# Nanobody replacements against a ubiquinol-cytochrome c reductase iron-sulfur subunit

The target was the ubiquinol-cytochrome c reductase iron-sulfur subunit from Flavobacteriaceae.

Target sequence: MLRVSKGEFQQVKGEKQIERDFVVIQSHSMRYPIGIFKTQNSDYLASLMQCTHRGCELNIGGGIFNCPCHGSEFDPSGRVLEGLAEENLKSFEITADNENIYVHVS

Starting nanobody, numbered sequentially along the chain: QVQLVESGGGPVEAGGSLRLSCAASGRNLDRYGFAWFRQAPGKEREFLSVLWIRTGKISIADSVKGRFTMSRDPAKITVYLQMNGLKPEDTAVYYCAATTQAVVLGTTSDKQFDDWGQGTQVTVSS

Structure prediction before any mutation:
Amino acid sequence: MLRVSKGEFQQVKGEKQIERDFVVIQSHSMRYPIGIFKTQNSDYLASLMQCTHRGCELNIGGGIFNCPCHGSEFDPSGRVLEGLAEENLKSFEITADNENIYVHVS
Amino acid sequence: QVQLVESGGGPVEAGGSLRLSCAASGRNLDRYGFAWFRQAPGKEREFLSVLWIRTGKISIADSVKGRFTMSRDPAKITVYLQMNGLKPEDTAVYYCAATTQAVVLGTTSDKQFDDWGQGTQVTVSS
Repeated sequence: MLRVSKGEFQQVKGEKQIERDFVVIQSHSMRYPIGIFKTQNSDYLASLMQCTHRGCELNIGGGIFNCPCHGSEFDPSGRVLEGLAEENLKSFEITADNENIYVHVS
Repeated sequence: QVQLVESGGGPVEAGGSLRLSCAASGRNLDRYGFAWFRQAPGKEREFLSVLWIRTGKISIADSVKGRFTMSRDPAKITVYLQMNGLKPEDTAVYYCAATTQAVVLGTTSDKQFDDWGQGTQVTVSS
């Protein structure tokens, strides 16, 4: 499991706290980053940022995953939207306590 | 776990430079990410930079980009923070931290780090 503080979804800018809808994490054990979106219901969606077309590393922009190589797009749950990819992203189960989420990598 | 010892702090005049060192000791050091944080009086810890040993990837906070750089000595697992163009607002205690957990790319919370040094004081006079 990879531990991620829930505080990572909140930024302090001056005196305000500003939430961000996603984080991109890296760990020793993973070759590709993991993108984690926070939903309206405070659920979390974790996907491996490896494009299912040819394995390019994805980025996040416009609220979705984007592949810079051939233009594949994936929604926050990792579902294919556009492009040459035909398979959804690998997803990970998330559990949580009051302070942290835990990404179950397997 | 890893033991961390910061050094290289001290007084410096505005516009000057300092190089901070963080000596790491312990087992499996290649599995760690190392970060620099600072804490000015009355403020929360501020993320400055992180280096992931296995990949060599480095992230630097926008507030210090262009003035601060992070590097390492691969022979001894010592990480460095080179600080140039120092300003009075850079006055703080500077901390080295380490983790085997996830780090957030771009910026990351001090709560992701489990091992901390005691800190080294940097004081920038005008």

Every structure and binding outcome described here was computed rather than measured.

## Thr107Ser and Gln112Lys

The candidate carrying Thr107Ser and Gln112Lys was predicted to perform far worse than the starting nanobody, which remained the working design. In the binder's CDR3, Gln112 had hydrogen-bonded to the backbone of target Arg3 and Ser5 and rested against Val4, whereas Thr107 had only grazed the target. No reliable pose emerged. Losing the glutamine seemed the likelier cause, although neither replacement was tested alone.

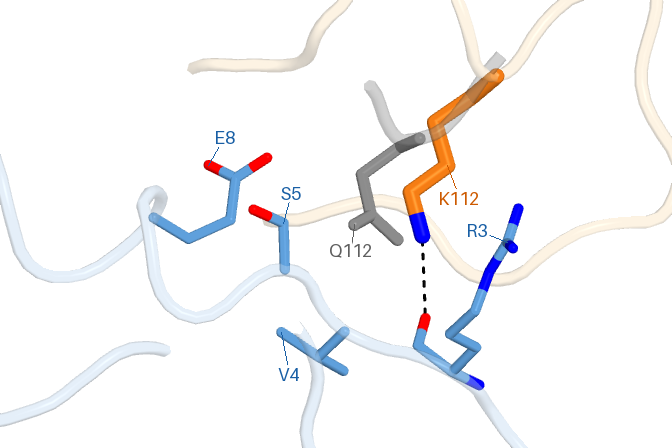
Gln112Lys beside target Arg3, Val4, Ser5 and Glu8, with the old side chain gray, the new one orange and target residues blue. The close-ups each come from a single predicted structure, whose polar contacts are dashed; the text counts only contacts that most of the models share.

## Ser109Lys

With Ser109Lys, the modelled interface became neither stronger nor weaker, and the replacement was not kept. The backbone hydrogen bond from binder Ser109 to target Glu8 disappeared, and the lysine found no steady partner. Binder Gln101 and Val104 lost contact with target Arg3 and Val23, respectively, but new contacts from CDR2 to target Gln26 and Arg31 may have compensated.

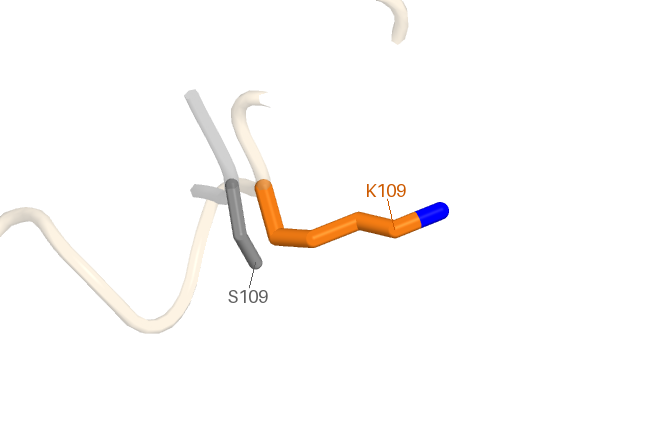
Ser109Lys, with the old binder laid onto the new pose and no target residue close enough to draw.

## Arg54Asn and Gln112Leu

Arg54Asn with Gln112Leu greatly reduced predicted target engagement, and the candidate could not be placed with confidence. Binder Arg54, in CDR2, had only brushed target His28. Leucine lacks the amide with which binder Gln112 bonded to the target backbone, a plausible explanation that the pairing left unconfirmed.

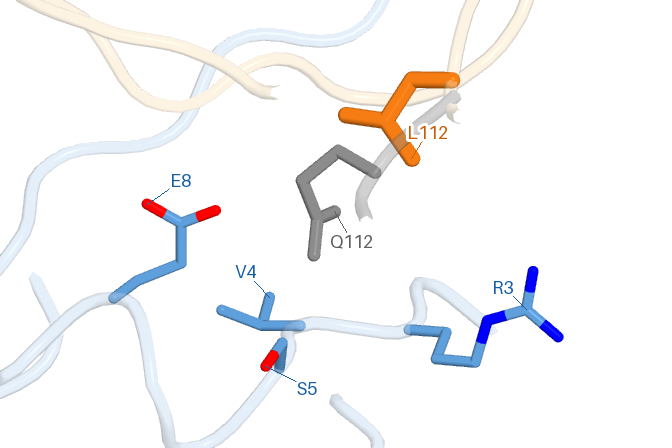
Gln112Leu beside target Arg3, Val4, Ser5 and Glu8.

## Thr108Lys and Ser109Arg

For predicted binding, Thr108Lys with Ser109Arg was strongly detrimental. Both original CDR3 residues had hydrogen-bonded to target Glu8. Although positive side chains might seem suited to a glutamate, no dependable pose resulted. Since lysine alone had been tolerated at binder position 109, the difficulty may have lain at position 108 or in the combined bulk and charge.

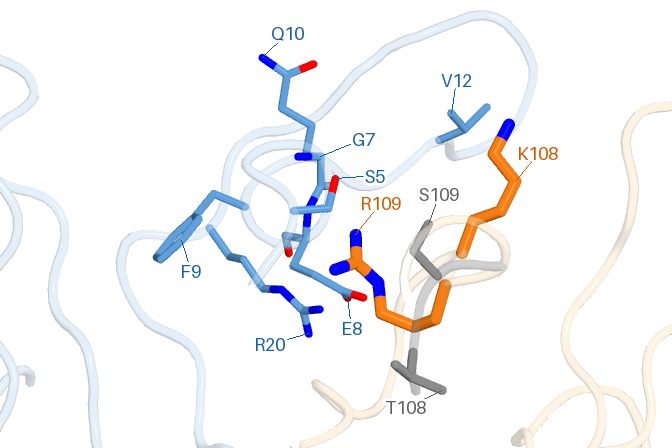
Thr108Lys and Ser109Arg, laid onto the earlier pose, near target residues including Ser5, Glu8 and Arg20.

## Ser109Glu

The Ser109Glu candidate was predicted to perform worse than the working design. Where the serine's backbone had bonded to target Glu8, the glutamate brought a like charge close, which suggested repulsion. Contacts also changed elsewhere: binder Val104 left target Val23, while binder Thr107 gained a hydrogen bond to target Arg20.

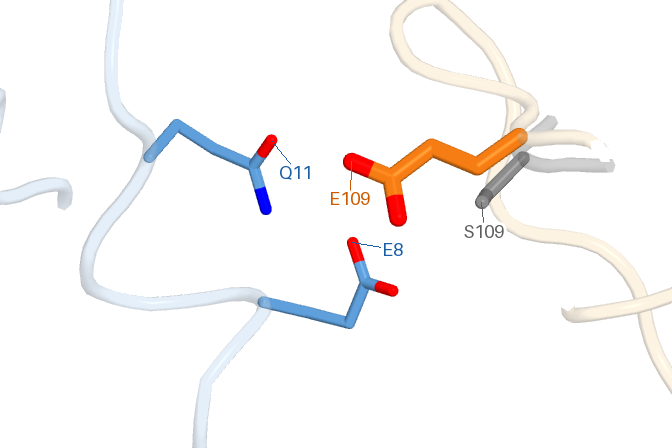
Ser109Glu near target Glu8 and Gln11, with the old binder laid onto the new pose.

## Arg31Val and Ser109Asp

Under Arg31Val and Ser109Asp, the computed interface became weaker. Binder Arg31, in CDR1, had lain against target His28, and binder Ser109 had bonded to target Glu8. The new pose was uncertain, so repulsion between the aspartate and Glu8 was only an inference, and the valine may also have contributed.

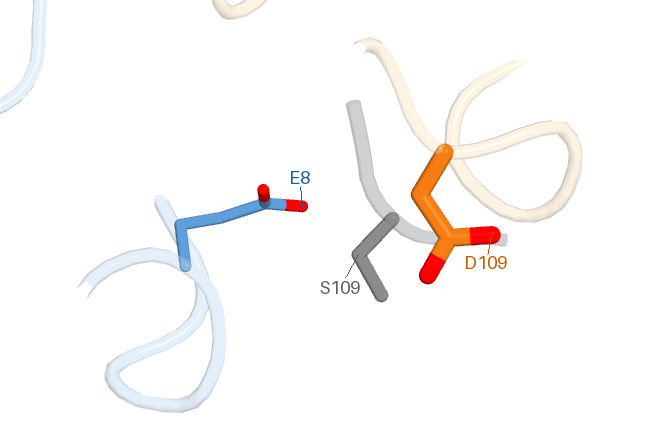
Ser109Asp beside target Glu8.

## Arg31Glu and Arg54Glu

Arg31Glu with Arg54Glu improved predicted engagement, and this candidate replaced the starting nanobody as the working design. Binder Glu31 lay against target His28 as the arginine had, while binder Glu54 turned a marginal contact with that histidine into a hydrogen bond. A carboxylate can accept a hydrogen bond from an imidazole ring, which may explain the gain, but the two replacements were not separated.

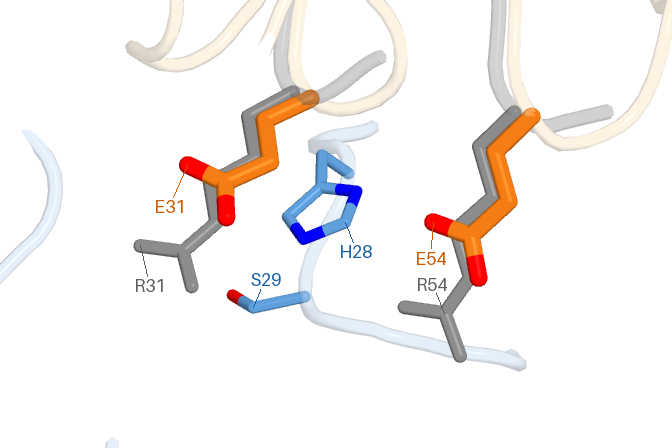
Arg31Glu and Arg54Glu beside target His28 and Ser29.

## Leu105Val

Leu105Val was beneficial for predicted binding and was carried forward. At this CDR3 position, both residues made a backbone-to-backbone hydrogen bond with target Val24 and packed against Val24 and Gln26, so the contacts did not explain the gain. Valine's preference for extended backbones may have suited pairing with the target strand.

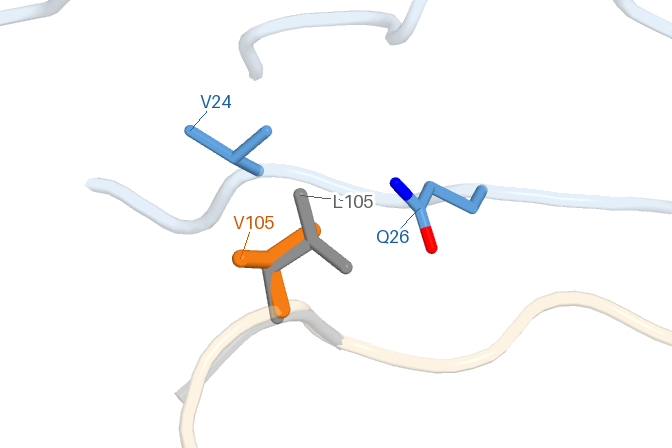
Leu105Val beside target Val24 and Gln26.

## Ala102Val

The Ala102Val candidate was predicted to perform worse than the working design. Binder Ala102, in CDR3, had touched only target Ile25, whereas valine also reached Leu2, Gln26 and Ser27. Wider contact thus brought no benefit, perhaps because a branched side chain crowded a space better fitted to a methyl group.

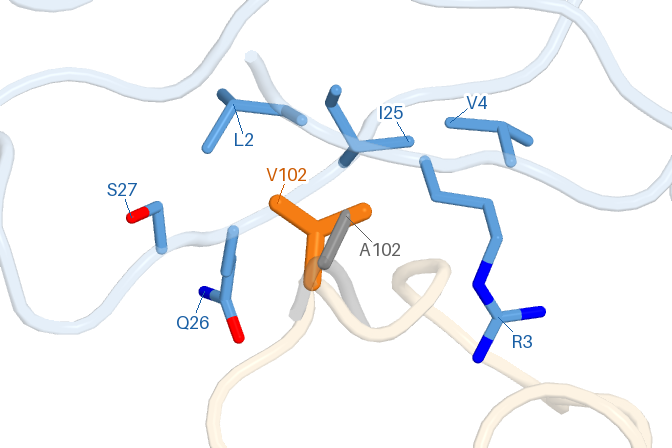
Ala102Val among target Leu2, Arg3, Val4, Ile25, Gln26 and Ser27.

## Val105Pro and Thr108Gln

With Val105Pro and Thr108Gln, the modelled interface became much weaker. Proline still touched target Gln26 but lost the packing and backbone hydrogen bond with Val24, consistent with its lack of an amide hydrogen. Binder Gln108 scarcely reached target Glu8, and binder Ser109 lost its bond to that residue, although Thr107 gained one. Either replacement could have contributed.

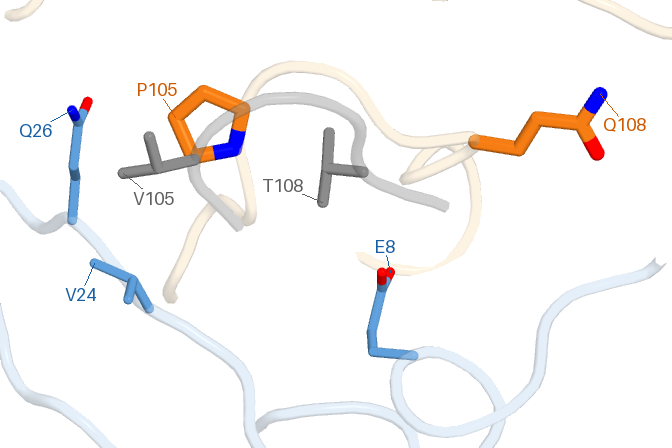
Val105Pro and Thr108Gln beside target Glu8, Val24 and Gln26.

## Ser59Pro and Val103Thr

Ser59Pro with Val103Thr improved predicted engagement, and both entered the working design. Binder position 59, in CDR2, had no steady target contact before or after, and Thr103 in CDR3 kept the valine's backbone bond with target Gln26. Elsewhere, hydrogen bonds formed from binder Glu54 to target Ser29 and from the binder's Gln101 backbone to target Ser27, while binder Thr108 lost its bond to target Glu8. The benefit may have been indirect and could not be assigned to either replacement.

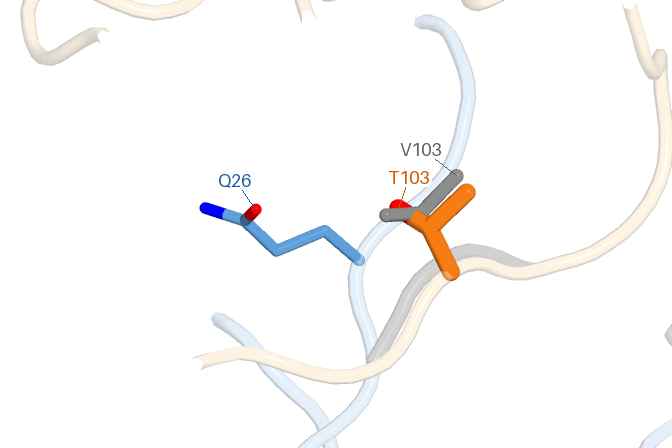
Val103Thr beside target Gln26.

## Trp52Asn

For predicted binding, Trp52Asn was strongly detrimental. The CDR2 tryptophan had spread across target Gln26, Ser27 and His28, whereas asparagine offered only a hydrogen bond to the Ser27 backbone. Despite new contacts elsewhere, binder Glu31 left target His28, and the bonds recently gained by binder Glu54 and Gln101 disappeared. The broad indole ring probably supported the arrangement around this target loop.

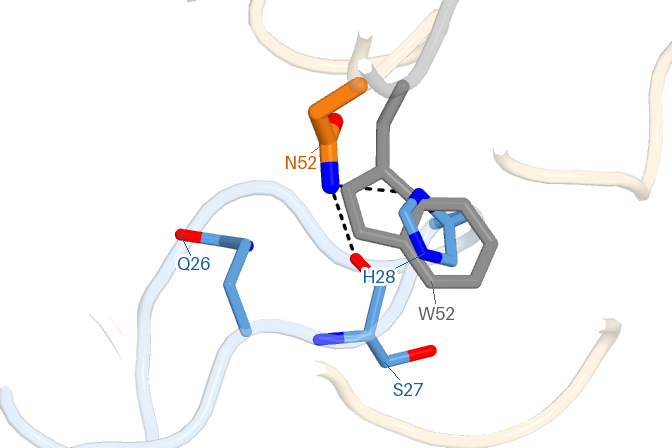
Trp52Asn beside target Gln26, Ser27 and His28.

## Thr108Lys and Gln112Trp

The candidate with Thr108Lys and Gln112Trp was predicted to perform far worse than the working design and yielded no trustworthy pose. Binder Thr108 had by then only skimmed target Glu8, while binder Gln112 had still bonded to the backbone of target Arg3 and Ser5 and packed against Val4 and Glu8. Bulky tryptophan probably could not reproduce that fit, though the lysine may have shared responsibility.

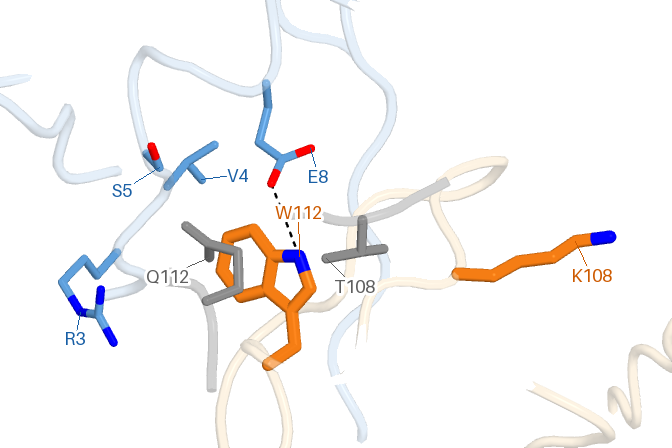
Thr108Lys and Gln112Trp beside target Arg3, Val4, Ser5 and Glu8.

## Trp52Tyr and Val104Arg

Under Trp52Tyr and Val104Arg, the computed interface became much weaker, and the binder's placement was unresolved. Binder Val104 had nestled against target Glu8 and Val23, where a long, charged arginine may have been hard to accommodate. Tyrosine also offered less ring surface than tryptophan for target Gln26 to His28, so the cause remained ambiguous.

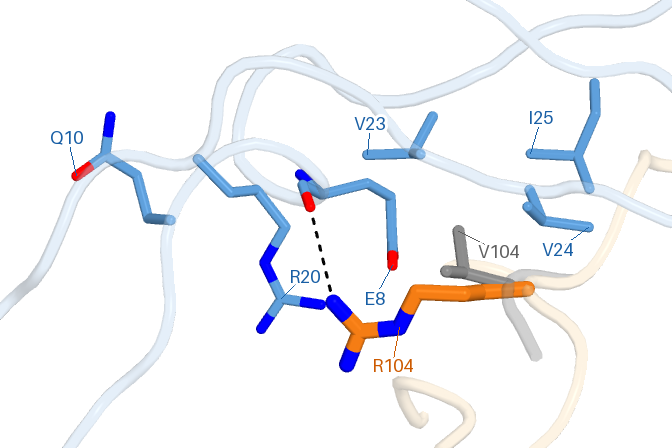
Val104Arg among target residues including Glu8, Arg20, Val23 and Ile25.

## Ala102Met and Ser109Thr

Ala102Met with Ser109Thr sharply reduced predicted engagement. The binder shifted, and Met102 made a backbone bond with target Gln26 in place of the alanine's packing against Ile25. Binder Thr109 lost the serine's bond to target Glu8, and binder Gln101 lost contacts with target Arg3 and Ser27, while CDR2 gained others. Crowding at position 102 would agree with the Ala102Val result, but was not isolated here.

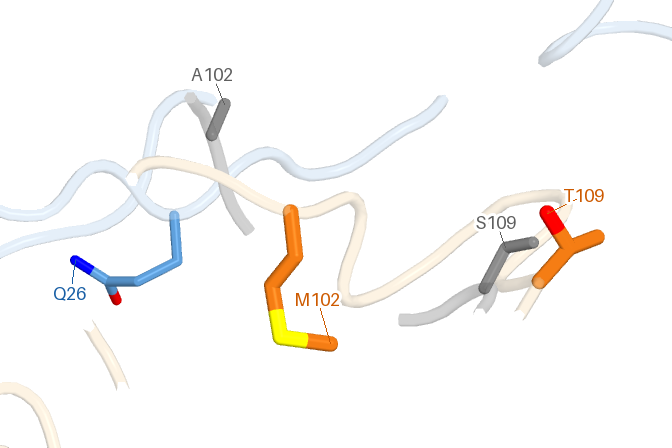
Ala102Met and Ser109Thr with target Gln26, the old binder laid onto the new pose.

## Ala102Tyr and Val105Ile

Ala102Tyr with Val105Ile was highly detrimental to predicted binding. The original residues had packed along target Val24, Ile25 and Gln26, and no reliable pose showed what became of those contacts. Isoleucine was the conservative change, so the large ring at binder position 102 seemed the likelier cause.

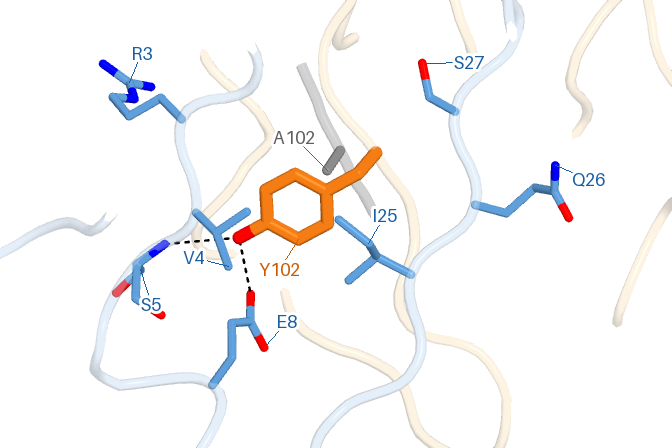
Ala102Tyr among target residues including Arg3, Val4, Ile25 and Ser27.

## Val104Ile and Val105Met

The candidate with Val104Ile and Val105Met was predicted to perform on par with the working design and was not adopted. Both positions kept their contacts, with binder Ile104 also reaching target Ile25 and binder Met105 reaching target Pro33. Binder Lys57 gained a salt bridge to target Glu57. This stretch apparently tolerated these larger hydrophobic residues without net benefit.

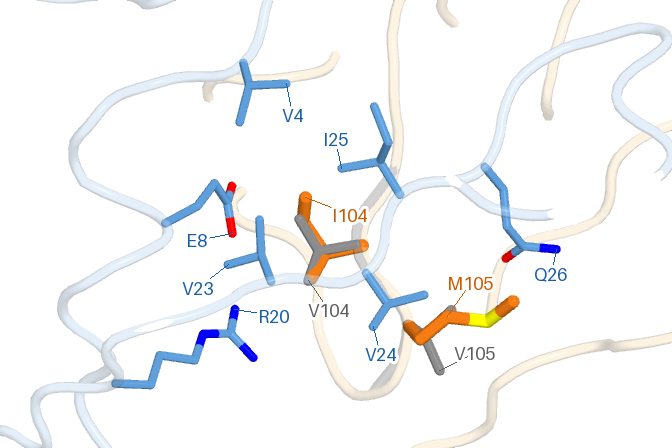
Val104Ile and Val105Met among target residues including Glu8, Val23, Val24, Ile25 and Gln26.

## Thr103Gln and Val105Leu

With Thr103Gln and Val105Leu, the modelled interface became much weaker. The backbone bonds to target Gln26 and Val24 survived, but the leucine did not pack against Gln26. Binder Trp52 lost its packing with target Gln26 and Ser27, and binder Glu31 left target His28, despite gains around target Glu8 and Arg20. Leucine had already fared worse than valine at position 105, and the glutamine may have added to that cost.

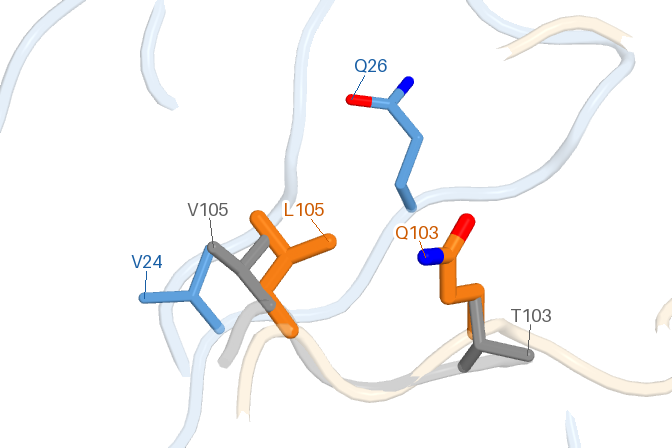
Thr103Gln and Val105Leu beside target Val24 and Gln26.

## The final design and what the predictions favored

The best design carried Arg31Glu, Arg54Glu, Ser59Pro, Val103Thr and Leu105Val. It was predicted to bind far better than the starting nanobody, with a confidently modelled interface.

Final sequence: QVQLVESGGGPVEAGGSLRLSCAASGRNLDEYGFAWFRQAPGKEREFLSVLWIETGKIPIADSVKGRFTMSRDPAKITVYLQMNGLKPEDTAVYYCAATTQATVVGTTSDKQFDDWGQGTQVTVSS

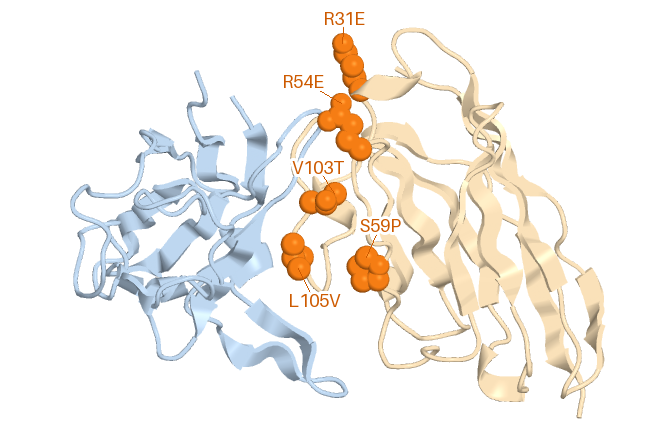
The final complex, with the target pale blue, the binder pale orange and side chains that differ from the start as orange spheres.

The predictions favored a CDR3 whose backbone paired with target Gln26 and Val24 through binder positions 103 and 105. The preferred side chains were a small alanine at 102, threonine at 103 (tested only alongside Pro59), a hydrophobic residue at 104 and valine at 105. Binder Gln101 and Gln112 hydrogen-bonded to the target's N-terminal strand, and binder Asp114 formed a salt bridge with target Arg3, although positions 101 and 114 were never varied. At the target loop from Gln26 to Ser29, the models favored tryptophan at binder position 52, with glutamates in place of the arginines at 31 and 54.

The predictions argued against enlarging binder Ala102, exchanging Trp52 for a small polar residue, or placing an acid at position 109, near target Glu8. Replacing binder Gln112, or introducing Pro105, Arg104 or Lys108, also accompanied large predicted losses, though only in paired replacements. Additional contacts alone were a poor guide to predicted binding.